# Side-chain swaps in a minibinder against centrosomal protein of 44 kDa

The target, centrosomal protein of 44 kDa from Acanthomorphata (possibly a single domain): SAFLPIASFSLTTFSPPFAELLMTAGFELIGKTDLRFTDTLYKLLRDVFHYKPVLSKQQFFQLGFSQRKISFICDIINLVLQKHGQLRKVRGLLYSFDVELYVSVIIIINLSVFDDI

The starting binder, 71 residues in three helices: PSVEELMPKIKKRLAKIKKRMAEEGSDSVSDSFRAAIADAAGEVFAKLADDDASEEEVRKALERLLKVLEN

In silico complex, binder last:
Amino acid sequence: SAFLPIASFSLTTFSPPFAELLMTAGFELIGKTDLRFTDTLYKLLRDVFHYKPVLSKQQFFQLGFSQRKISFICDIINLVLQKHGQLRKVRGLLYSFDVELYVSVIIIINLSVFDDI
Amino acid sequence: PSVEELMPKIKKRLAKIKKRMAEEGSDSVSDSFRAAIADAAGEVFAKLADDDASEEEVRKALERLLKVLEN
Repeated sequence: SAFLPIASFSLTTFSPPFAELLMTAGFELIGKTDLRFTDTLYKLLRDVFHYKPVLSKQQFFQLGFSQRKISFICDIINLVLQKHGQLRKVRGLLYSFDVELYVSVIIIINLSVFDDI
Repeated sequence: PSVEELMPKIKKRLAKIKKRMAEEGSDSVSDSFRAAIADAAGEVFAKLADDDASEEEVRKALERLLKVLEN
């Protein structure tokens, strides 16, 4: 649903160094169906982030679970942001702008996800 | 305009779009506009991460993003 575009942006577009690391490690996210993308997402959350998701893959595709889905996507956003900070070669004045742009684009992609907060 | 001049303009436009969505609903911004923003922002992220990108290449990516945000 609406959460997959946010996850895709975070994992494939926001941080090119991290996206490269994931691809090199065998986590192929581009050009996948929703089901295959989500399978890979759960694998990388386990193997790269050592994160225990707040909802299962089955629950992710079900209607409902809005609070858990919001918490889940917020966790992904934060995990990627932390990893980006570790990998990114910072160009002085642009780092704070980079983070602000990331957050703004996530909101614009799907404001309705955050209306429930 | 310079990188430093483009950044506050981009921030201002992003804030206006977010305010419009908050006040008029998320449907006030089309899917094609959202996709264009994400694509242009992706190019900015790519240039900022590229060790070989010149200041001018970064500036052009920022200018293109601003143009998308302005329609």

The site was largely helical and nonpolar. Target residues F97, L101, I108 and L111 lay along one helix, with the polar D98, E100 and S104 among them. Nearby were a patch formed by F9, F14, P16 and P17 and a basic stretch containing R88, K89 and R91.

All structures and binding outcomes here came from computation, and none was measured. Each variant was compared with the parent sequence, meaning the best design up to that point. Swaps always name binder residues.

## R34N/L65I

This pair was computed to be strongly unfavorable. R34, in binder helix 2, had hydrogen-bonded to the backbone of target I108 and rested against I109, while L65 in helix 3 had met target L101. Asparagine has less reach than arginine, and isoleucine branches closer to the backbone than leucine. The variant could not be placed reliably, and neither swap could be blamed alone.

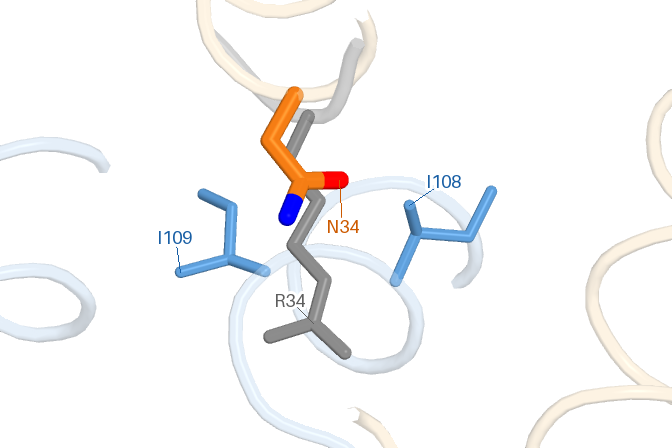
R34N near target I108 and I109, superposed on the parent's pose, with the old side chain gray, the new one orange and target residues blue. Here and below, any dashes link polar atoms that lie close in one sampled model; a bond that most other predictions lack is treated as absent in the text.

## D51F/A53I

With these loop swaps, the design was expected to be a much weaker binder. Binder D51 had formed a salt bridge with target K89, and A53 had grazed target R91. The swaps removed a charge and added greasy bulk beside basic residues, but no dependable pose emerged to show which mattered.

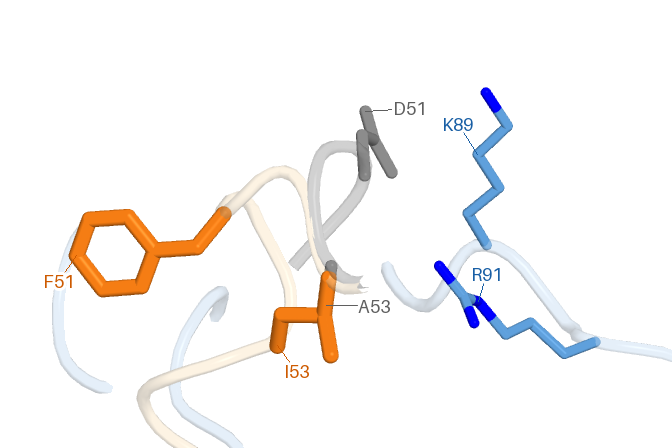
D51F/A53I overlaid on the parent's pose, with target K89 and R91.

## L14I/I17L

Exchanging these helix 1 isomers was computed to be highly unfavorable. Binder L14 had lain against target S104, and I17 against I108. The variant's placement was uncertain. Since size and hydrophobicity were unchanged, side-chain shape probably mattered at one or both positions.

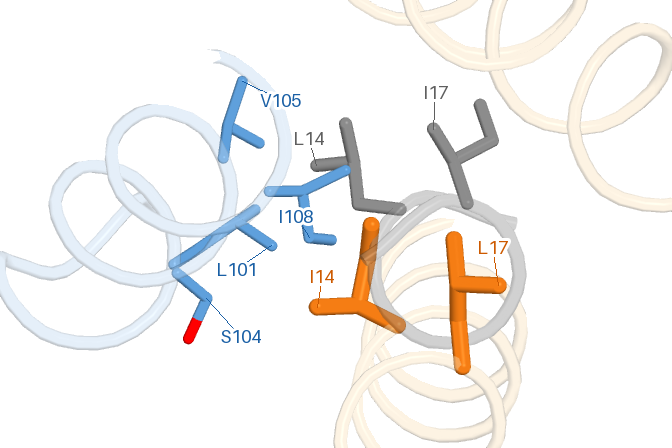
L14I/I17L beside target L101, S104, V105 and I108.

## M7L/R64K

This variant was expected to be a weaker binder. M7, in binder helix 1, had touched target L94 and F97, whereas R64 in helix 3 had no consistent partner. Leucine may have fitted less well than flexible methionine, though the paired swap and an unreliable pose left that open.

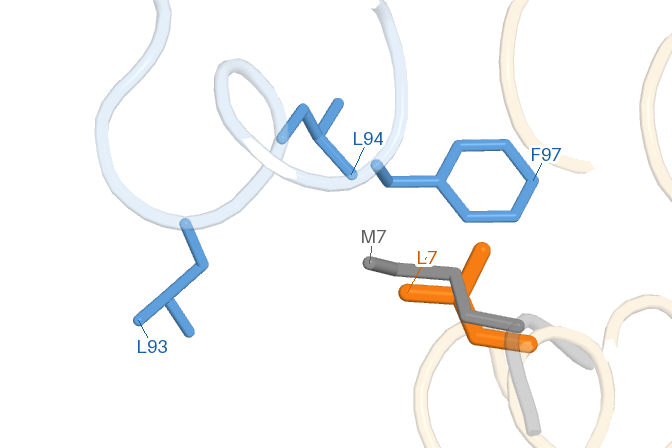
M7L superposed on the parent's pose, near target L93, L94 and F97.

## L14Y/L48P

The combination was computed to be very unfavorable. Binder L14 had met target S104, while L48 in helix 2 had contacted target L94 and D98 and made a backbone hydrogen bond to R88. Tyrosine could have crowded the interface, and proline tends to disrupt helices. Without a trustworthy pose, both explanations remained guesses.

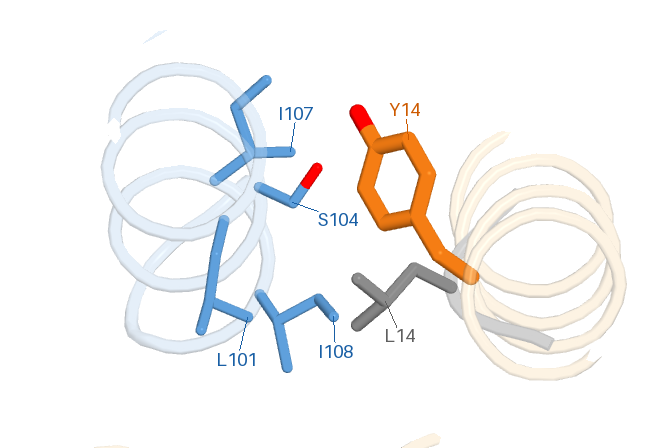
L14Y overlaid on the parent's pose, with target L101, S104, I107 and I108.

## M7W/D51W

The double tryptophan variant was expected to be a much stronger binder, and it became the parent sequence. Where binder M7 had touched target L94 and F97, W7 spread across F97, E100 and L101. W51 gave up the salt bridge to target K89 and only brushed R91.

Elsewhere, binder V3 gained target Y95 and F97, and L48 gained Y95. Binder I10 and K11 lost F97, and R34 lost its hydrogen bond to target I108. The broad indole at position 7 plausibly covered the nonpolar surface better, but this variant alone could not divide the credit.

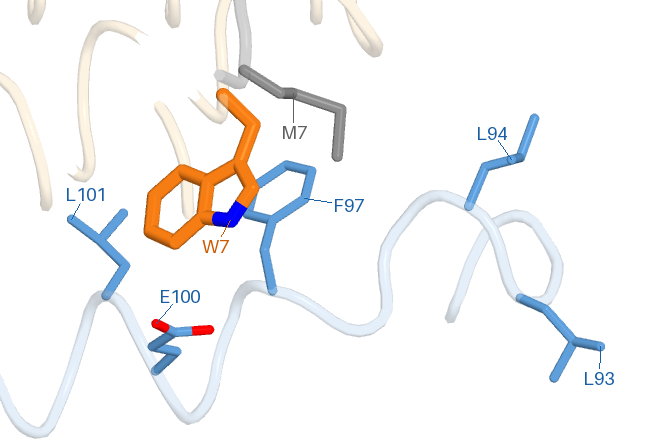
M7W among target L93, L94, F97, E100 and L101.

## K18R

Although it kept the charge, this helix 1 swap was computed to be strongly unfavorable. Like the lysine, binder R18 hydrogen-bonded to target S104 and lay against I107 and I108. The contacts did not explain the loss.

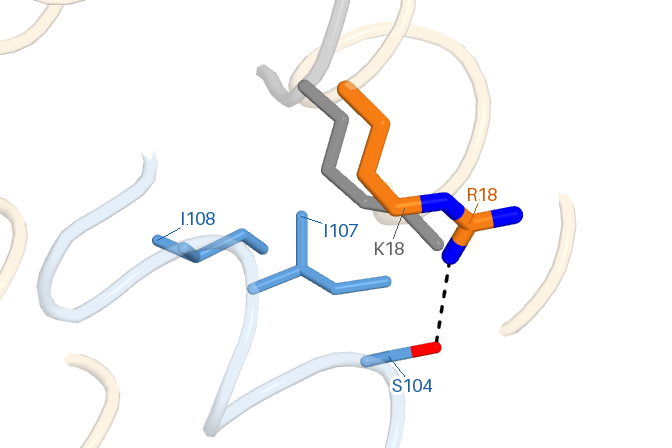
K18R with target S104, I107 and I108.

## I17W

A far weaker binder was expected from I17W. The binder's isoleucine had sat against target I108, and the variant had no well-defined pose. The much larger ring may not have fitted between the helices.

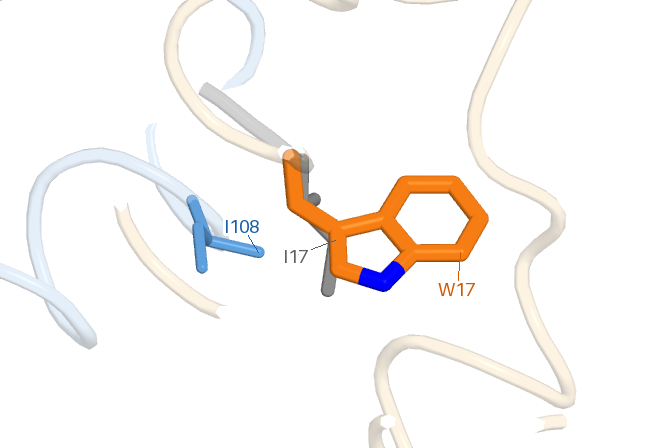
I17W superposed on the parent's pose, beside target I108.

## I37A

Trimming this helix 2 residue was computed to be very unfavorable. Binder I37 had only skimmed target V105 and I108, yet the alanine variant could not be positioned reliably. Perhaps isoleucine supported the binder's own fold or neighboring interface side chains.

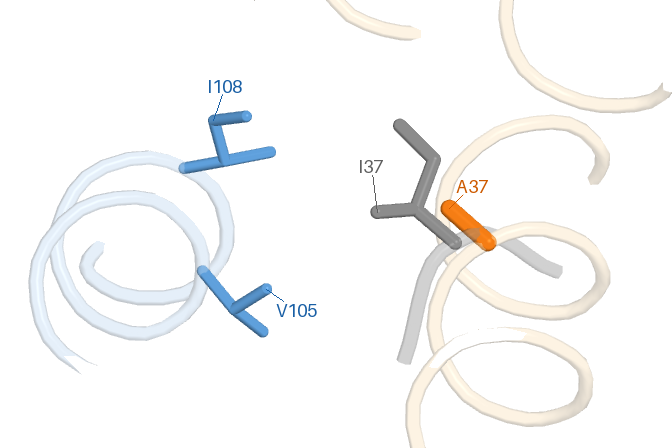
I37A overlaid on the parent's pose, near target V105 and I108.

## W7K

Lysine here was expected to give a much weaker binder. Binder W7 had covered target F97, E100 and L101. Lysine might in principle pair with E100, but it offers little surface to the nonpolar residues, and no convincing pose was found.

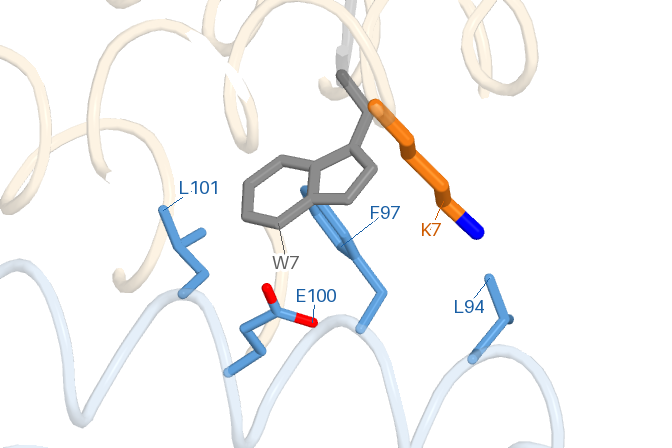
W7K with target L94, F97, E100 and L101.

## W7F/F45L

Shrinking both aromatics was computed to be highly unfavorable. Binder W7 had met target F97, E100 and L101, while F45 in helix 2 had reached target F9, F14, P16, D98, L101 and Y102. The pose became uncertain, possibly through lost nonpolar coverage at either position or both.

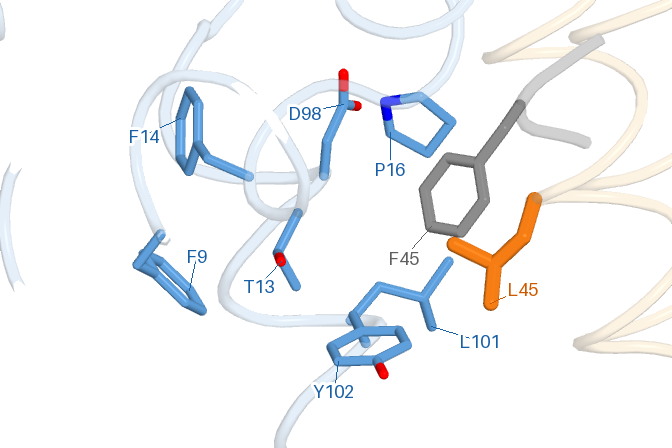
F45L amid target F9, T13, F14, P16, D98, L101 and Y102.

## W7M

Restoring methionine was expected to produce a far weaker binder. The parent's contacts with target F97, E100 and L101 gave way to an unreliable pose. Because binder W51 remained, this variant isolated position 7: W51 without W7 did not sustain the earlier predicted gain.

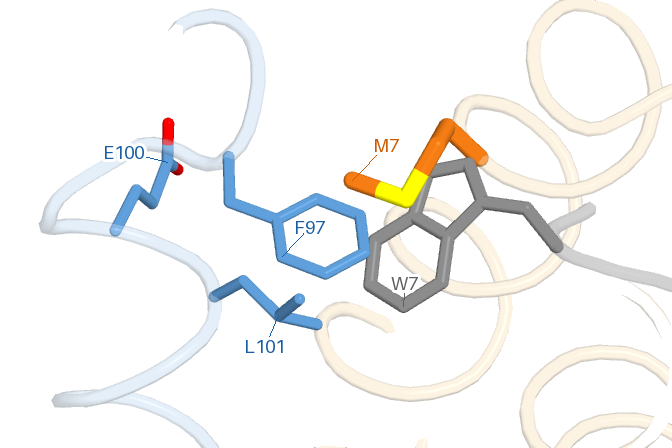
W7M beside target F97, E100 and L101.

## W7Y/A49L

These swaps were computed to be strongly unfavorable. Tyrosine put a smaller, hydroxyl-bearing ring where binder W7 had met target F97, E100 and L101. Leucine added bulk where A49, at the end of helix 2, had nestled against target P16 and P17. The placement was doubtful, and either swap could have been responsible.

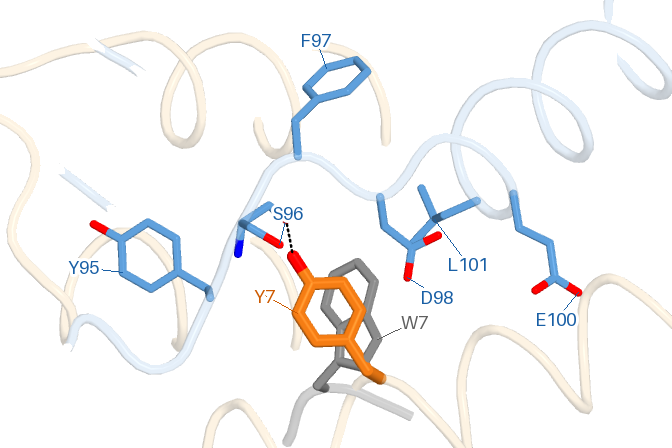
W7Y with target Y95, S96, F97, D98, E100 and L101.

## A41T

The threonine variant was expected to be a much weaker binder. A41, in binder helix 2, had sat against target L101. No dependable pose was obtained, but a branched, polar side chain probably suited this close nonpolar contact poorly.

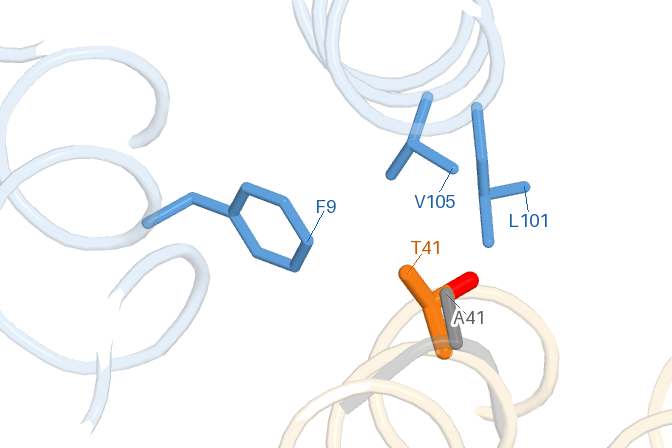
A41T superposed on the parent's pose, near target F9, L101 and V105.

## I37M

This swap was computed to be unfavorable. Binder M37 pressed against target V105 and I108, which isoleucine had only skimmed. Binder R34 gained hydrogen bonds to the target backbone at I108 and I109, and the K47 backbone bonded to target R91. However, binder V3 lost target Y95 and F97, and L48 lost Y95. Closer packing in one place may have shifted the binder away from those aromatics.

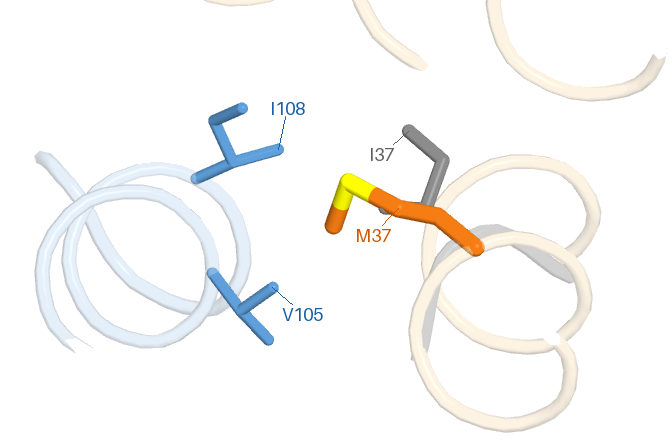
I37M against target V105 and I108.

## F45W

Enlarging this ring was expected to make a far weaker binder. Binder W45 kept most of phenylalanine's partners, exchanged target P16 for T13 and hydrogen-bonded to the backbone of D98. Binder R34 also regained its bond to target I108, and W51 touched V90. These additions did not account for the outcome, although the indole may have been too large for the pocket.

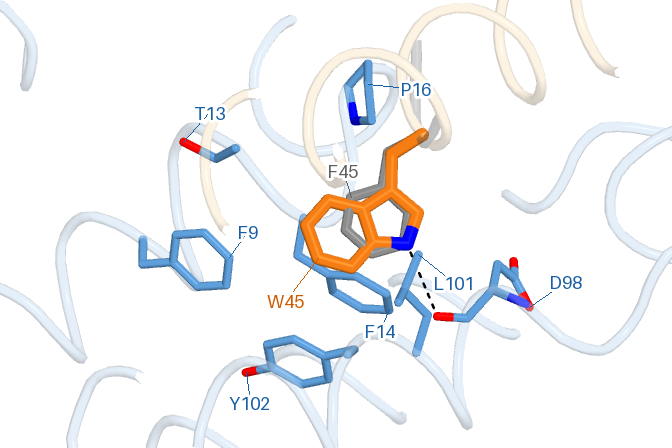
F45W within target F9, T13, F14, P16, D98, L101 and Y102.

## L48I

The isomer swap was computed to be favorable, and it was carried into the parent sequence. Binder I48 retained leucine's contacts with target Y95 and F97, added G92 and made a backbone hydrogen bond to R91. The backbone of binder K47 also bonded to R91, while V3 lost target F97. Isoleucine's shape may have seated the end of helix 2 more snugly.

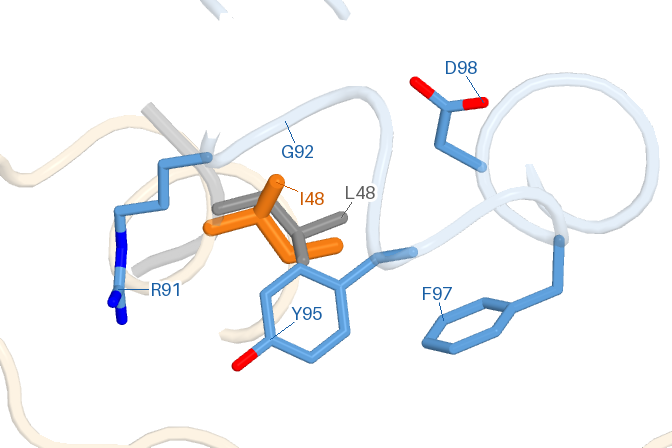
L48I beside target R91, G92, Y95, F97 and D98.

## I48R

With arginine here, a much weaker binder was expected. Binder R48 formed a salt bridge with target D98, touched L93 and hydrogen-bonded to R88 and the backbones of R91 and L93. It also brought its charge close to the positive R88 and abandoned G92, Y95 and F97. Binder V3 and V58 lost target Y95, and K47 lost its bond to R91, though R34 regained its bond to I108. Repulsion and lost aromatic packing apparently outweighed the new polar contacts.

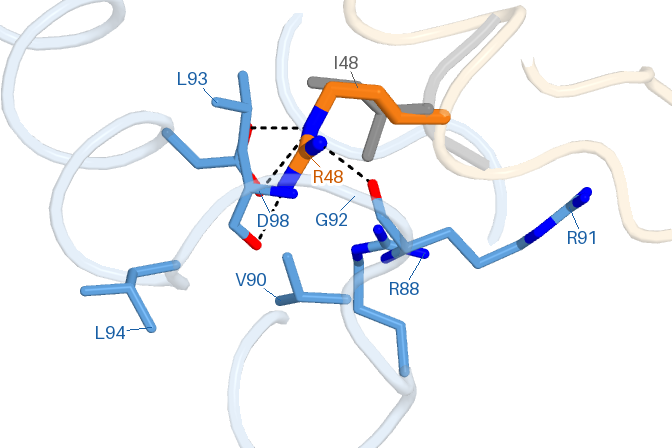
I48R among target R88, V90, R91, G92, L93, L94 and D98.

## F45L

On its own, F45L was computed to be unfavorable. Binder L45 still met target F9, F14, D98 and L101 but no longer reached Y102. Binder I48 also lost target G92, and W51 lost K89. Leucine seemed to underfill the pocket, which together with F45W suggested that phenylalanine was the best-fitting size.

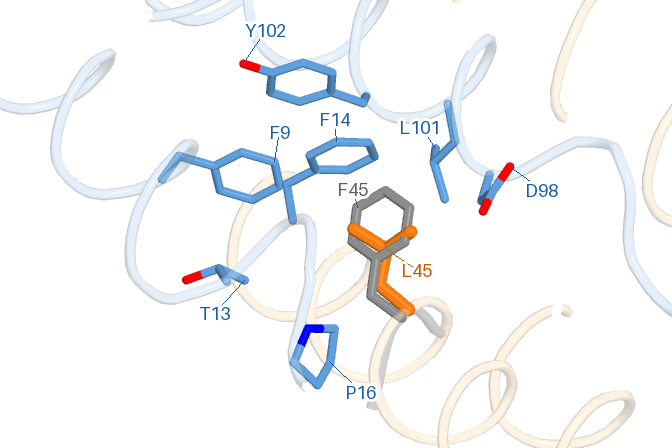
F45L with target F9, T13, F14, P16, D98, L101 and Y102.

## The final design

The best design carried M7W/L48I/D51W: PSVEELWPKIKKRLAKIKKRMAEEGSDSVSDSFRAAIADAAGEVFAKIADWDASEEEVRKALERLLKVLEN

It was expected to be a much stronger binder than the starting design, and its interface was predicted with confidence.

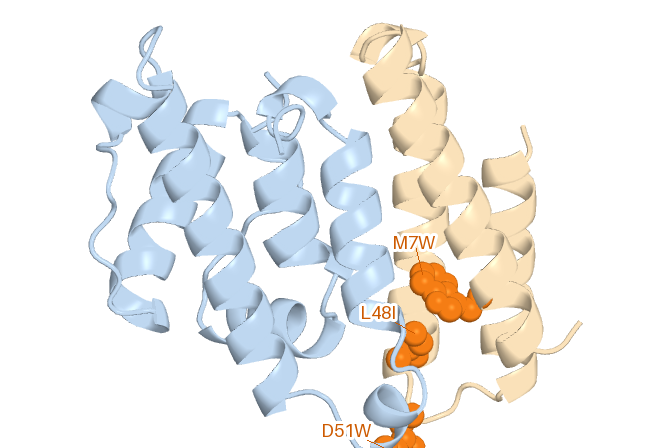
The whole final complex, with the target pale blue, the binder pale orange and side chains differing from the start as orange spheres.

## What this target wants from a binder

The predictions favored a closely fitted, mostly nonpolar face. Three binder positions stood out: tryptophan at 7 across target F97, E100 and L101; phenylalanine at 45 among target F9, F14, L101 and Y102; and isoleucine at 48 against target G92, Y95 and F97.

Around these, the predictions favored keeping a small alanine at binder 41 against target L101, isoleucines at 17 and 37 near target I108, and lysine at 18 bonding to target S104. The final model also paired binder K11 with target E100 and directed backbone hydrogen bonds from the end of helix 2 and the following loop to target R91. The value of binder W51 was never isolated.

The predictions argued against smaller or charged side chains at binder 7, resizing 45, bulk at 17, threonine at 41 and arginine at 18 or 48. Extra hydrogen bonds did not ensure a predicted gain, particularly when packing against target Y95 and F97 was lost.